# Mutating a nanobody against a Chloroflexota cupin type-2 domain-containing protein

Target, a cupin type-2 domain-containing protein from Chloroflexota: MKVFHLPESVKFDQHRPHAEPLHVDKMGRVLLFGLRPGQTVAEHSAPSSPVYIVVLSGKGIFTGGDGIEHVLGPGAMLVINPDESHAIRALEDALTFVAILHGSPWS

Starting nanobody, numbered sequentially along the chain: QVQLVESGGGLVRTGGSLRLSCAASGSFVDIFYTKWYRQAPGLQREWIATIVNEEFTKYASSVEGRFTGSRENEETVYLYLNNLEPEDTAVYYCEVELVFQERKYWGQGTQVTVSS

In silico complex, binder last:
Amino acid sequence: MKVFHLPESVKFDQHRPHAEPLHVDKMGRVLLFGLRPGQTVAEHSAPSSPVYIVVLSGKGIFTGGDGIEHVLGPGAMLVINPDESHAIRALEDALTFVAILHGSPWS
Amino acid sequence: QVQLVESGGGLVRTGGSLRLSCAASGSFVDIFYTKWYRQAPGLQREWIATIVNEEFTKYASSVEGRFTGSRENEETVYLYLNNLEPEDTAVYYCEVELVFQERKYWGQGTQVTVSS
């Protein structure tokens, strides 16, 4: 059993979103994201995995395959379908969230 | 458009060292993991290393203790080859997967030649 005290583990990069692997095994990966205000994860998709996201701190605009913008803050959870296009932008505060995906570098 | 280039190969003597580089370029490049493979003439391609970060690394038994991977930044990963032996002679390839895309990219390979 591994225990993480989030958001104390969050790291940020000056120029781009930072993704920190918290856990990686043959069943999948758990990533901790830190975005400085205004940083974006450009539109992309995960073709073979859903993406489960839990927002930890700050607020961001989350946009899914329907193009509808959702302003989400701490405690929001979303499920992004396999191959569903999505984008993320941090607002005035640093945005932190956990993302969980299937797919492993060990398989 | 993402481009991946391996470099750093060359000719070295037995016991020598090289640093291979796997560099990705393009918009919004952020490497999640790098796998290193090698292929010697007449042999099947062999997996040798997987590098995510300092905590999450694995090596094939044939290279463990001699090869060390490290992440330089979001776009570049190194593989340090130490105590090289003639059987390490091969073309070395890297495969990357990006954080924001489940797409795999390969380079054209870099030749490592170890003389006795």
């Amino acid at each position: 059993m591994k225990v993480f005290h989030l958001p104390e583990s969050v790291k940020f990069d000056q120029h781009r979103p930072h993704a920190e692997p918290l856990h990686v095994d043959k069943m999948g990966r758990v990533l901790l994201f830190g975005l400085r205000p205004g940083q974006t994860v450009a539109e992309h998709s995960a073709p073979s995995s859903p993406v489960y996201i839990v927002v930890l701190s700050g607020k961001g605009i989350f946009t899914g395959g329907d193009g509808i913008e959702h302003v989400l803050g701490p405690g929001a959870m979303l499920v992004i379908n396999p191959d569903e296009s999505h984008a993320i932008r941090a607002l005035e505060d640093a945005l932190t969230f956990v993302a969980i995906l299937h797919g492993s570098p060990w398989s | 458009q993402v481009q991946l280039v391996e470099s750093g190969g060359g000719l070295v003597r037995t016991g020598g060292s090289l640093r291979l580089s796997c560099a990705a370029s393009g918009s919004f490049v952020d490497i999640f993991y790098t796998k290193w493979y090698r292929q010697a003439p007449g042999l099947q391609r062999e997996w040798i290393a997987t590098i995510v970060n300092e905590e999450f690394t694995k090596y094939a038994s044939s290279v463990e203790g001699r090869f060390t991977g490290s992440r330089e930044n979001e776009e570049t990963v190194y593989l340090y080859l130490n105590n090289l032996e003639p059987e390490d002679t091969a073309v070395y390839y890297c495969e990357v997967e990006l954080v924001f895309q489940e797409r795999k990219y390969w380079g054209q390979g870099t030749q490592v030649t170890v003389s006795s």

The structures, and every verdict on whether a mutation helps or hurts binding, are computed rather than measured.

## Trial 1: p.Val29Ala + p.Glu102Gln

The binder's Val29 (CDR1) hydrogen-bonds through its backbone to target Arg16. Its Glu102 (CDR3) salt-bridges target Arg29, packs against Ala46 and Pro47, and hydrogen-bonds to Ser48. Against the target, this form is predicted to perform better than the start, and becomes the running best.

Ala29 has no steady contact. Gln102 gives up the salt bridge but keeps target Ala46 and bonds to the backbone of Ser48, Ser49 and His102. Binder Asp30 and Glu55 gain salt bridges with target Arg16 and Lys2, respectively. These may outweigh the losses, though neither mutation can be credited alone.

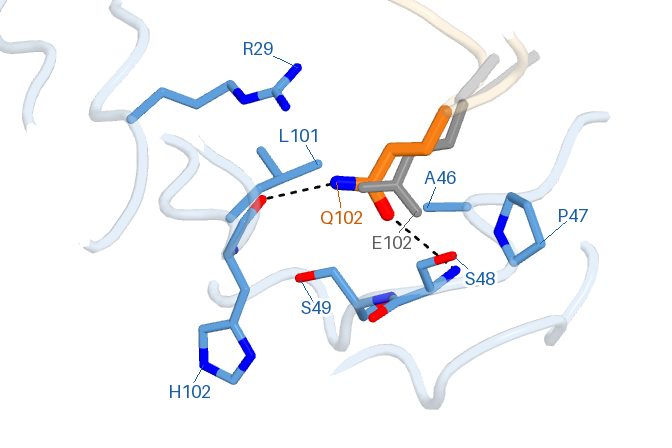
p.Glu102Gln near target Arg29, Ala46 to Ser49 and His102, with the old side chain gray, the new one orange and target residues blue. In every panel, a dashed line is a polar contact in that particular model; the description keeps to bonds found in a majority of the models.

## Trial 2: p.Phe32Pro + p.Glu97Asp

Binder Phe32 (CDR1) rests against target Pro21, Val24, Arg29, Leu31 and Pro105, while Glu97 (CDR3) salt-bridges target Arg29. With these mutations, the binder is expected to bind less tightly, so the running best stays.

Asp97 keeps the bridge, but Pro32 reaches only target Leu31. The pose shifts, and binder Asp30 and Lys35 lose their bonds to target Arg16 and Pro105. Proline probably cannot cover the largely nonpolar patch that the ring did.

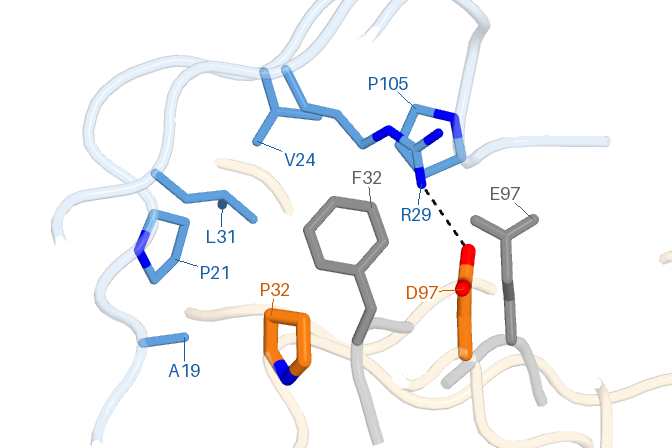
p.Phe32Pro + p.Glu97Asp with target Pro21, Val24, Arg29, Leu31 and Pro105.

## Trial 3: p.Phe28Trp + p.Asp30Phe + p.Lys35Ile

In CDR1, Phe28 packs against target Val41 and Ala42, Asp30 pairs with target Arg16, and Lys35 bonds to the target backbone at Pro105 and Ser107. Next to the running best, this variant is predicted to bind far worse and is dropped.

No reliable binding mode emerges. Nonpolar side chains cannot replace the polar bonds at 30 and 35, which may be the reason.

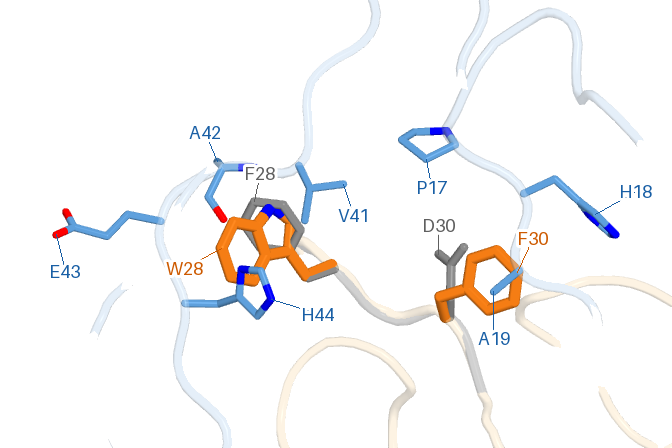
p.Phe28Trp + p.Asp30Phe laid onto the earlier design's pose, near target Pro17 to Ala19 and Val41 to His44.

## Trial 4: p.Asp30Arg + p.Phe100Gly + p.Gln102Phe

Binder Asp30 pairs with target Arg16, Phe100 (CDR3) lies against target Phe33, Val41 and His44, and Gln102 bonds to the backbone of target Ser48, Ser49 and His102. Predicted binding drops sharply, and the running best stands.

The binder cannot be placed with confidence. Each mutation is a suspect: Arg30 would face a like charge, Gly100 has no side chain to pack, and Phe102 lacks a hydrogen-bonding amide.

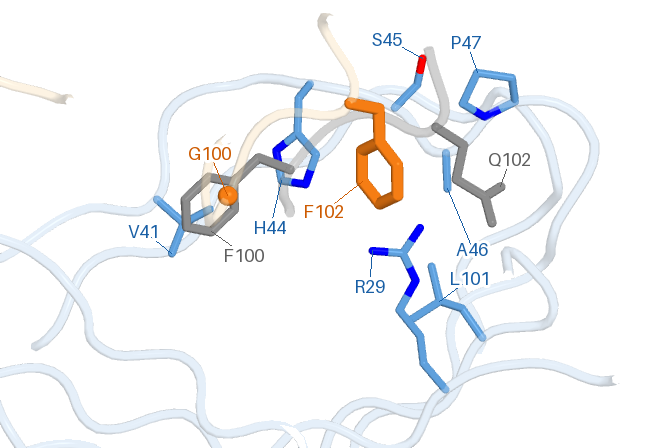
p.Gln102Phe + p.Phe100Gly with target Arg29, Val41 and His44 to Pro47.

## Trial 5: p.Phe32Met + p.Val52Met + p.Lys58Met

Binder Phe32 covers the patch around target Leu31. In CDR2, Val52 touches target Pro21 and Pro105, and Lys58 lies against target Trp106. The mutated form is predicted to perform far worse than the running best and is discarded.

Its position on the target is uncertain. Methionine is hydrophobic but flexible, so perhaps shape matters here as well as greasiness.

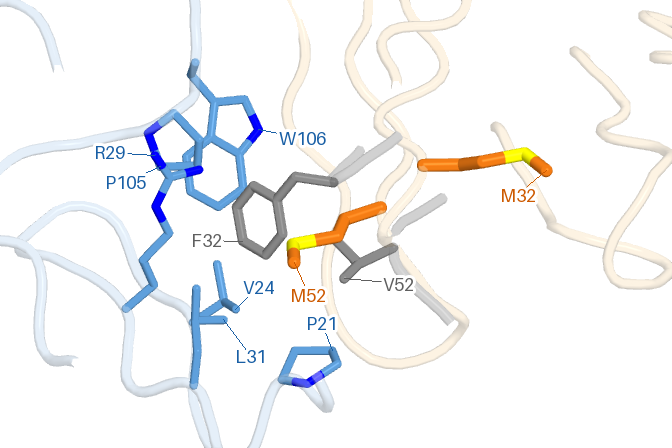
p.Phe32Met + p.Val52Met with target Pro21, Val24, Leu31, Pro105 and Trp106.

## Trial 6: p.Phe28Asp + p.Phe56Trp + p.Gln102Glu

Binder Phe28 touches target Val41 and Ala42, Phe56 (CDR2) spans target Pro21 to Val24 and Trp106, and Gln102 bonds to the target backbone. The binder is expected to bind much less tightly, so nothing is kept.

No dependable complex results. The starting design finds a pose with Glu102, so suspicion leans toward the new charge at 28 or the larger ring at 56.

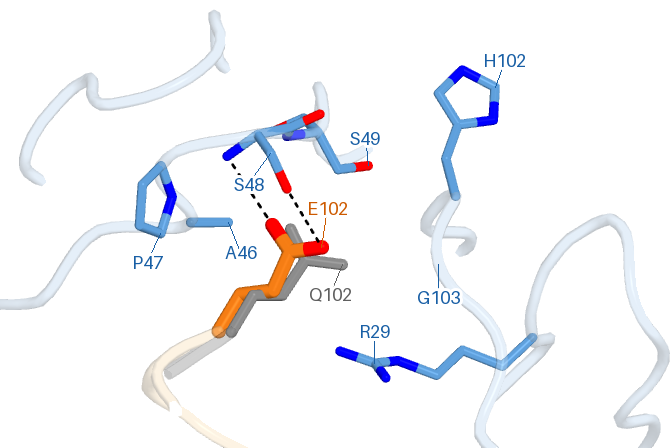
p.Gln102Glu with target Arg29, Ala46 to Ser49 and His102.

## Trial 7: p.Thr50Phe + p.Lys58Leu + p.Phe100Tyr

Binder Thr50 (CDR2) sits against target Pro105 and Trp106, Lys58 against Trp106, and Phe100 against Phe33, Val41 and His44. Next to the running best, this variant is predicted to bind far worse and is set aside.

The pose is unresolved. Crowding beside target Trp106, or a poorly accommodated hydroxyl on Tyr100, could be responsible.

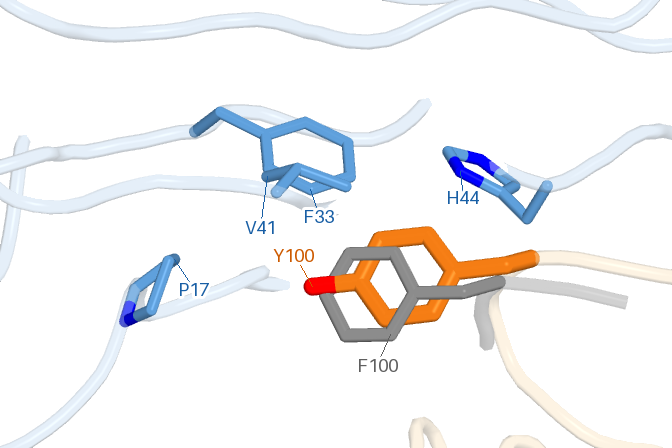
p.Phe100Tyr with target Pro17, Phe33, Val41 and His44.

## Trial 8: p.Asn53Ser + p.Lys58Leu

Binder Asn53 (CDR2) only grazes target Glu20 and Pro21, while Lys58 packs against target Trp106. Computed binding falls steeply, leaving the running best unchanged.

Again there is no trustworthy pose, as in every variant that replaces Lys58. Lysine's long chain and charged tip may suit a tryptophan ring, although position 58 is never mutated alone.

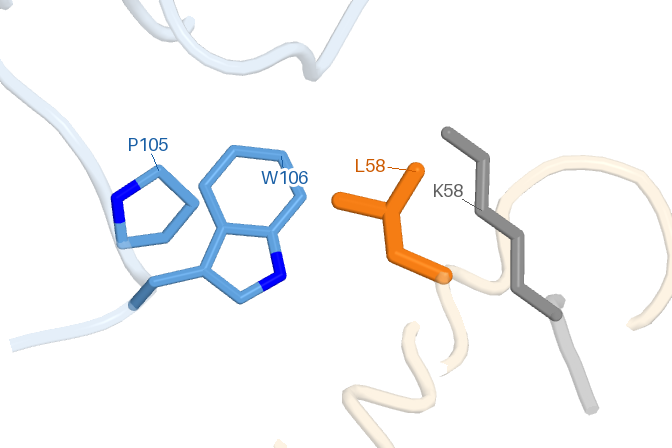
p.Lys58Leu with target Pro105 and Trp106.

## Trial 9: p.Phe32Trp + p.Thr57Ser + p.Gln102Asp

Binder Phe32 covers its nonpolar patch, Thr57 (CDR2) brushes target Trp106, and Gln102 bonds to the backbone of target Ser48, Ser49 and His102. This form is predicted to perform far worse than the running best and is not kept.

The binder finds no convincing placement. Trp32 may be too bulky, or Asp102 too short to reach its partners.

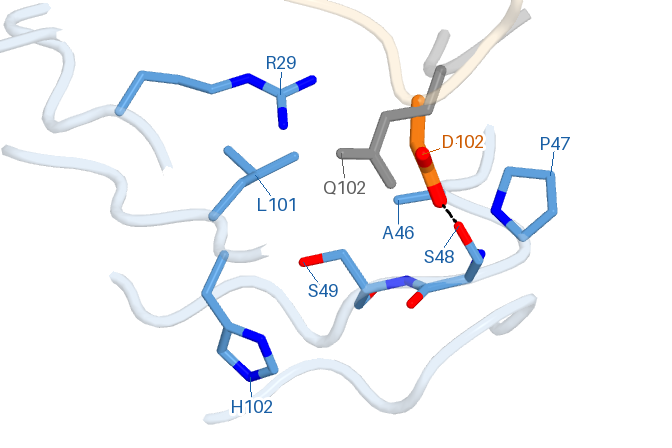
p.Gln102Asp with target Arg29, Ala46 to Ser49 and His102.

## Trial 10: p.Thr57Ile

Binder Thr57 makes only glancing contact with target Trp106. With p.Thr57Ile, the binder is expected to bind more tightly, and this becomes the running best.

Ile57 is just as peripheral, and binder Glu55 loses its salt bridge to target Lys2. The contacts do not explain the gain.

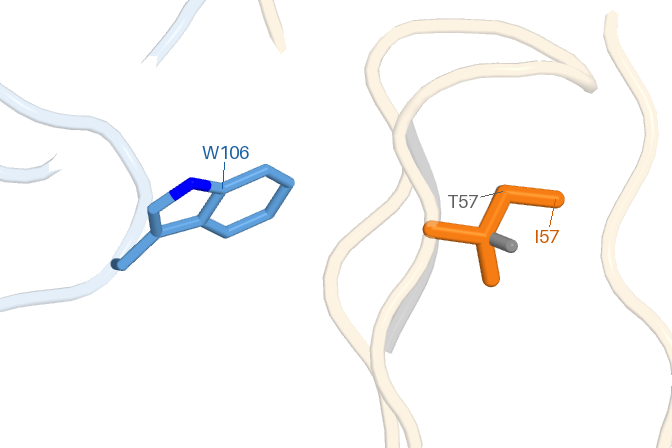
p.Thr57Ile with target Trp106.

## Trial 11: p.Phe28Gly + p.Gln101Thr

Binder Phe28 now rests on target Ala42 and His44, and Gln101 (CDR3) skims target Ser45. Next to the running best, this variant is predicted to bind better, and both mutations carry forward.

Gly28 has no steady contact, while Thr101 lightly touches target His44 to Pro47. The ring at 28 seems dispensable, but the source of the improvement is unclear.

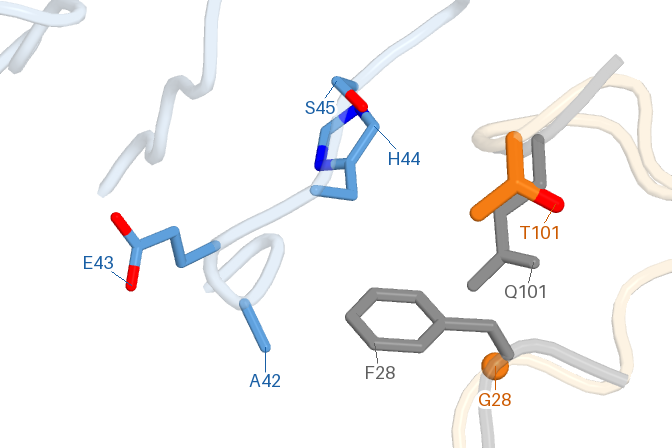
p.Gln101Thr + p.Phe28Gly with target Ala42 to Ser45.

## Trial 12: p.Gly28Leu + p.Tyr33Arg + p.Glu55Arg

Binder Gly28 and Glu55 (CDR2) have no steady target contact, and Tyr33 (CDR1) packs against target Pro105. Predicted binding rises, making this the running best.

Leu28 packs against target His44, Arg33 keeps Pro105, and Arg55 grazes Pro21 and Leu22. Binder Thr50 loses touch with target Pro105. Renewed packing at 28 may help, but it is not tested separately.

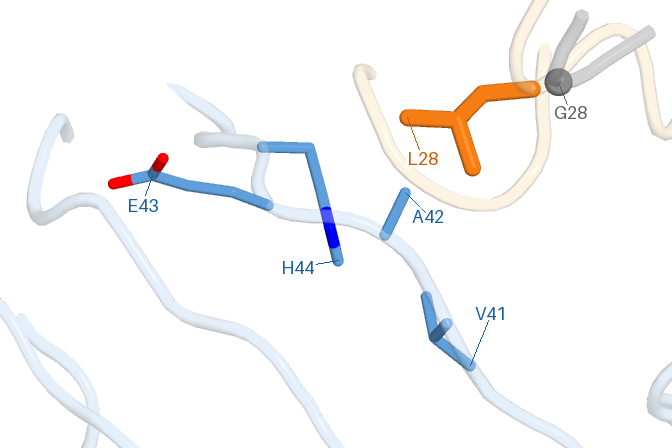
p.Gly28Leu with target Val41 to His44.

## Trial 13: p.Thr50Glu

Binder Thr50 packs against target Trp106. The p.Thr50Glu form is predicted to perform far worse than the running best and is dropped.

Glu50 holds no steady contact. Binder Phe32 and Arg33 lose target Pro105, Lys35 loses its bond to target Ser107, and Arg33 ends up near the like charge of target Arg29. A carboxylate here apparently unsettles the grip on the target's C-terminal loop.

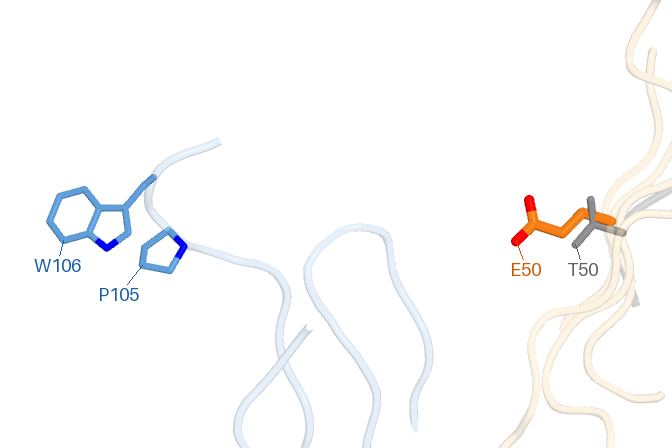
p.Thr50Glu with target Pro105 and Trp106.

## Trial 14: p.Ala29Ser + p.Thr50Ile

Binder Ala29 brushes target Arg16, and Thr50 sits against target Trp106. The binder is expected to bind much less tightly, so the running best stays.

Ser29 packs against target Arg16 and Ile50 retains Trp106, but binder Leu28 and Glu75 lose their packing on target His44 and Arg16, respectively. Position 50 may tolerate little extra bulk, though these contacts hardly account for so large a fall.

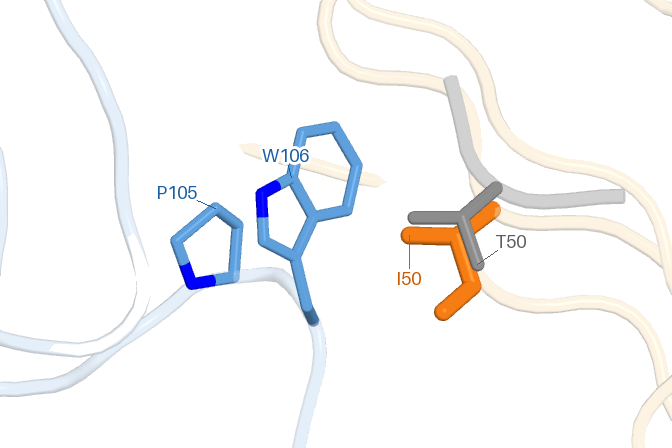
p.Thr50Ile with target Pro105 and Trp106.

## Trial 15: p.Thr101Gln + p.Gln102Glu

Binder Thr101 skims target His44 to Pro47, and Gln102 now bonds only to the backbone of target His102. Next to the running best, this double reversion is predicted to bind worse and is not kept.

Gln101 has no steady contact. Glu102 packs along target Ala46 to Ser48 and bonds to Ser48 and Ser49, but the bond to His102 goes, and binder Leu28 leaves target His44. Unlike glutamine, glutamate cannot donate a hydrogen bond to a backbone carbonyl, which may matter here.

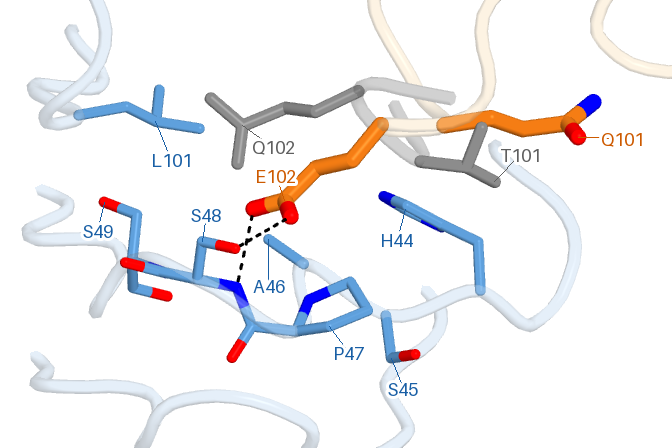
p.Gln102Glu + p.Thr101Gln with target His44 to Ser49.

## Trial 16: p.Asp30Ser + p.Gln102Trp

Binder Asp30 salt-bridges target Arg16, and Gln102 bonds to the backbone of target His102. Predicted binding drops sharply, and the variant is discarded.

Ser30 only grazes target Arg16 and Pro17, while Trp102 packs against target Arg29, Leu31, Ala46 and Leu101. The added packing seemingly cannot repay the lost polar bonds.

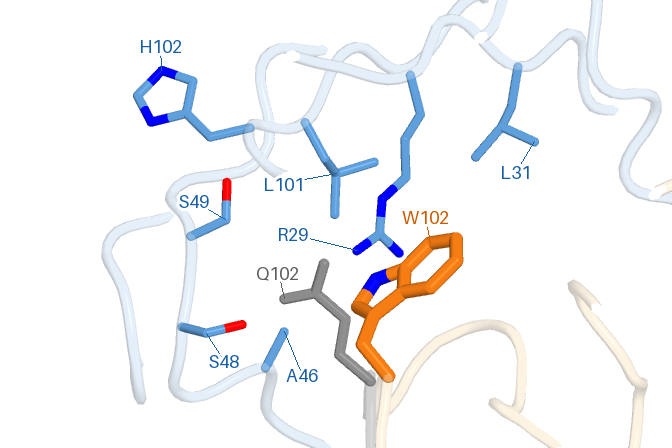
p.Gln102Trp with target Arg29, Leu31, Ala46, Leu101 and His102.

## The overall best

The trial 12 design is predicted to bind far better than the start, with a confidently modelled interface. It carries p.Phe28Leu + p.Val29Ala + p.Tyr33Arg + p.Glu55Arg + p.Thr57Ile + p.Gln101Thr + p.Glu102Gln.

Final sequence: QVQLVESGGGLVRTGGSLRLSCAASGSLADIFRTKWYRQAPGLQREWIATIVNERFIKYASSVEGRFTGSRENEETVYLYLNNLEPEDTAVYYCEVELVFTQRKYWGQGTQVTVSS

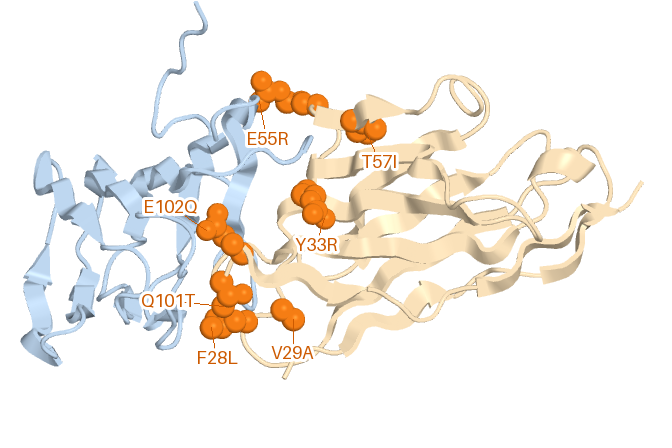
The whole final complex, target pale blue and binder pale orange, with side chains that differ from the start as orange spheres.

## What this target wants from a binder

The predictions favor phenylalanine at three binder positions: 32 on target Val24, Arg29, Leu31 and Pro105; 56 on Pro21 to Val24 and Trp106; and 100 on Phe33, Val41 and His44. Around the target's Pro105 to Ser107 loop, they favor compact Thr50 and Val52, with Lys58 on the tryptophan and Lys35 bonding to the backbone.

The target's arginines are matched by binder acids: Asp30 and framework Glu75 for Arg16, and Glu97 for Arg29. At binder position 102, a neutral amide that bonds to the target backbone appears preferable. Positions 28, 29, 33, 55 and 101 have room for change, and Ile57 is the only gain isolated to one mutation.

The predictions argue against glutamate at 50, and more tentatively against extra bulk there, aromatics at 102, resizing the three phenylalanines, or replacing Asp30 or Lys58. Those last warnings rest on combined mutations, so individual blame remains an inference.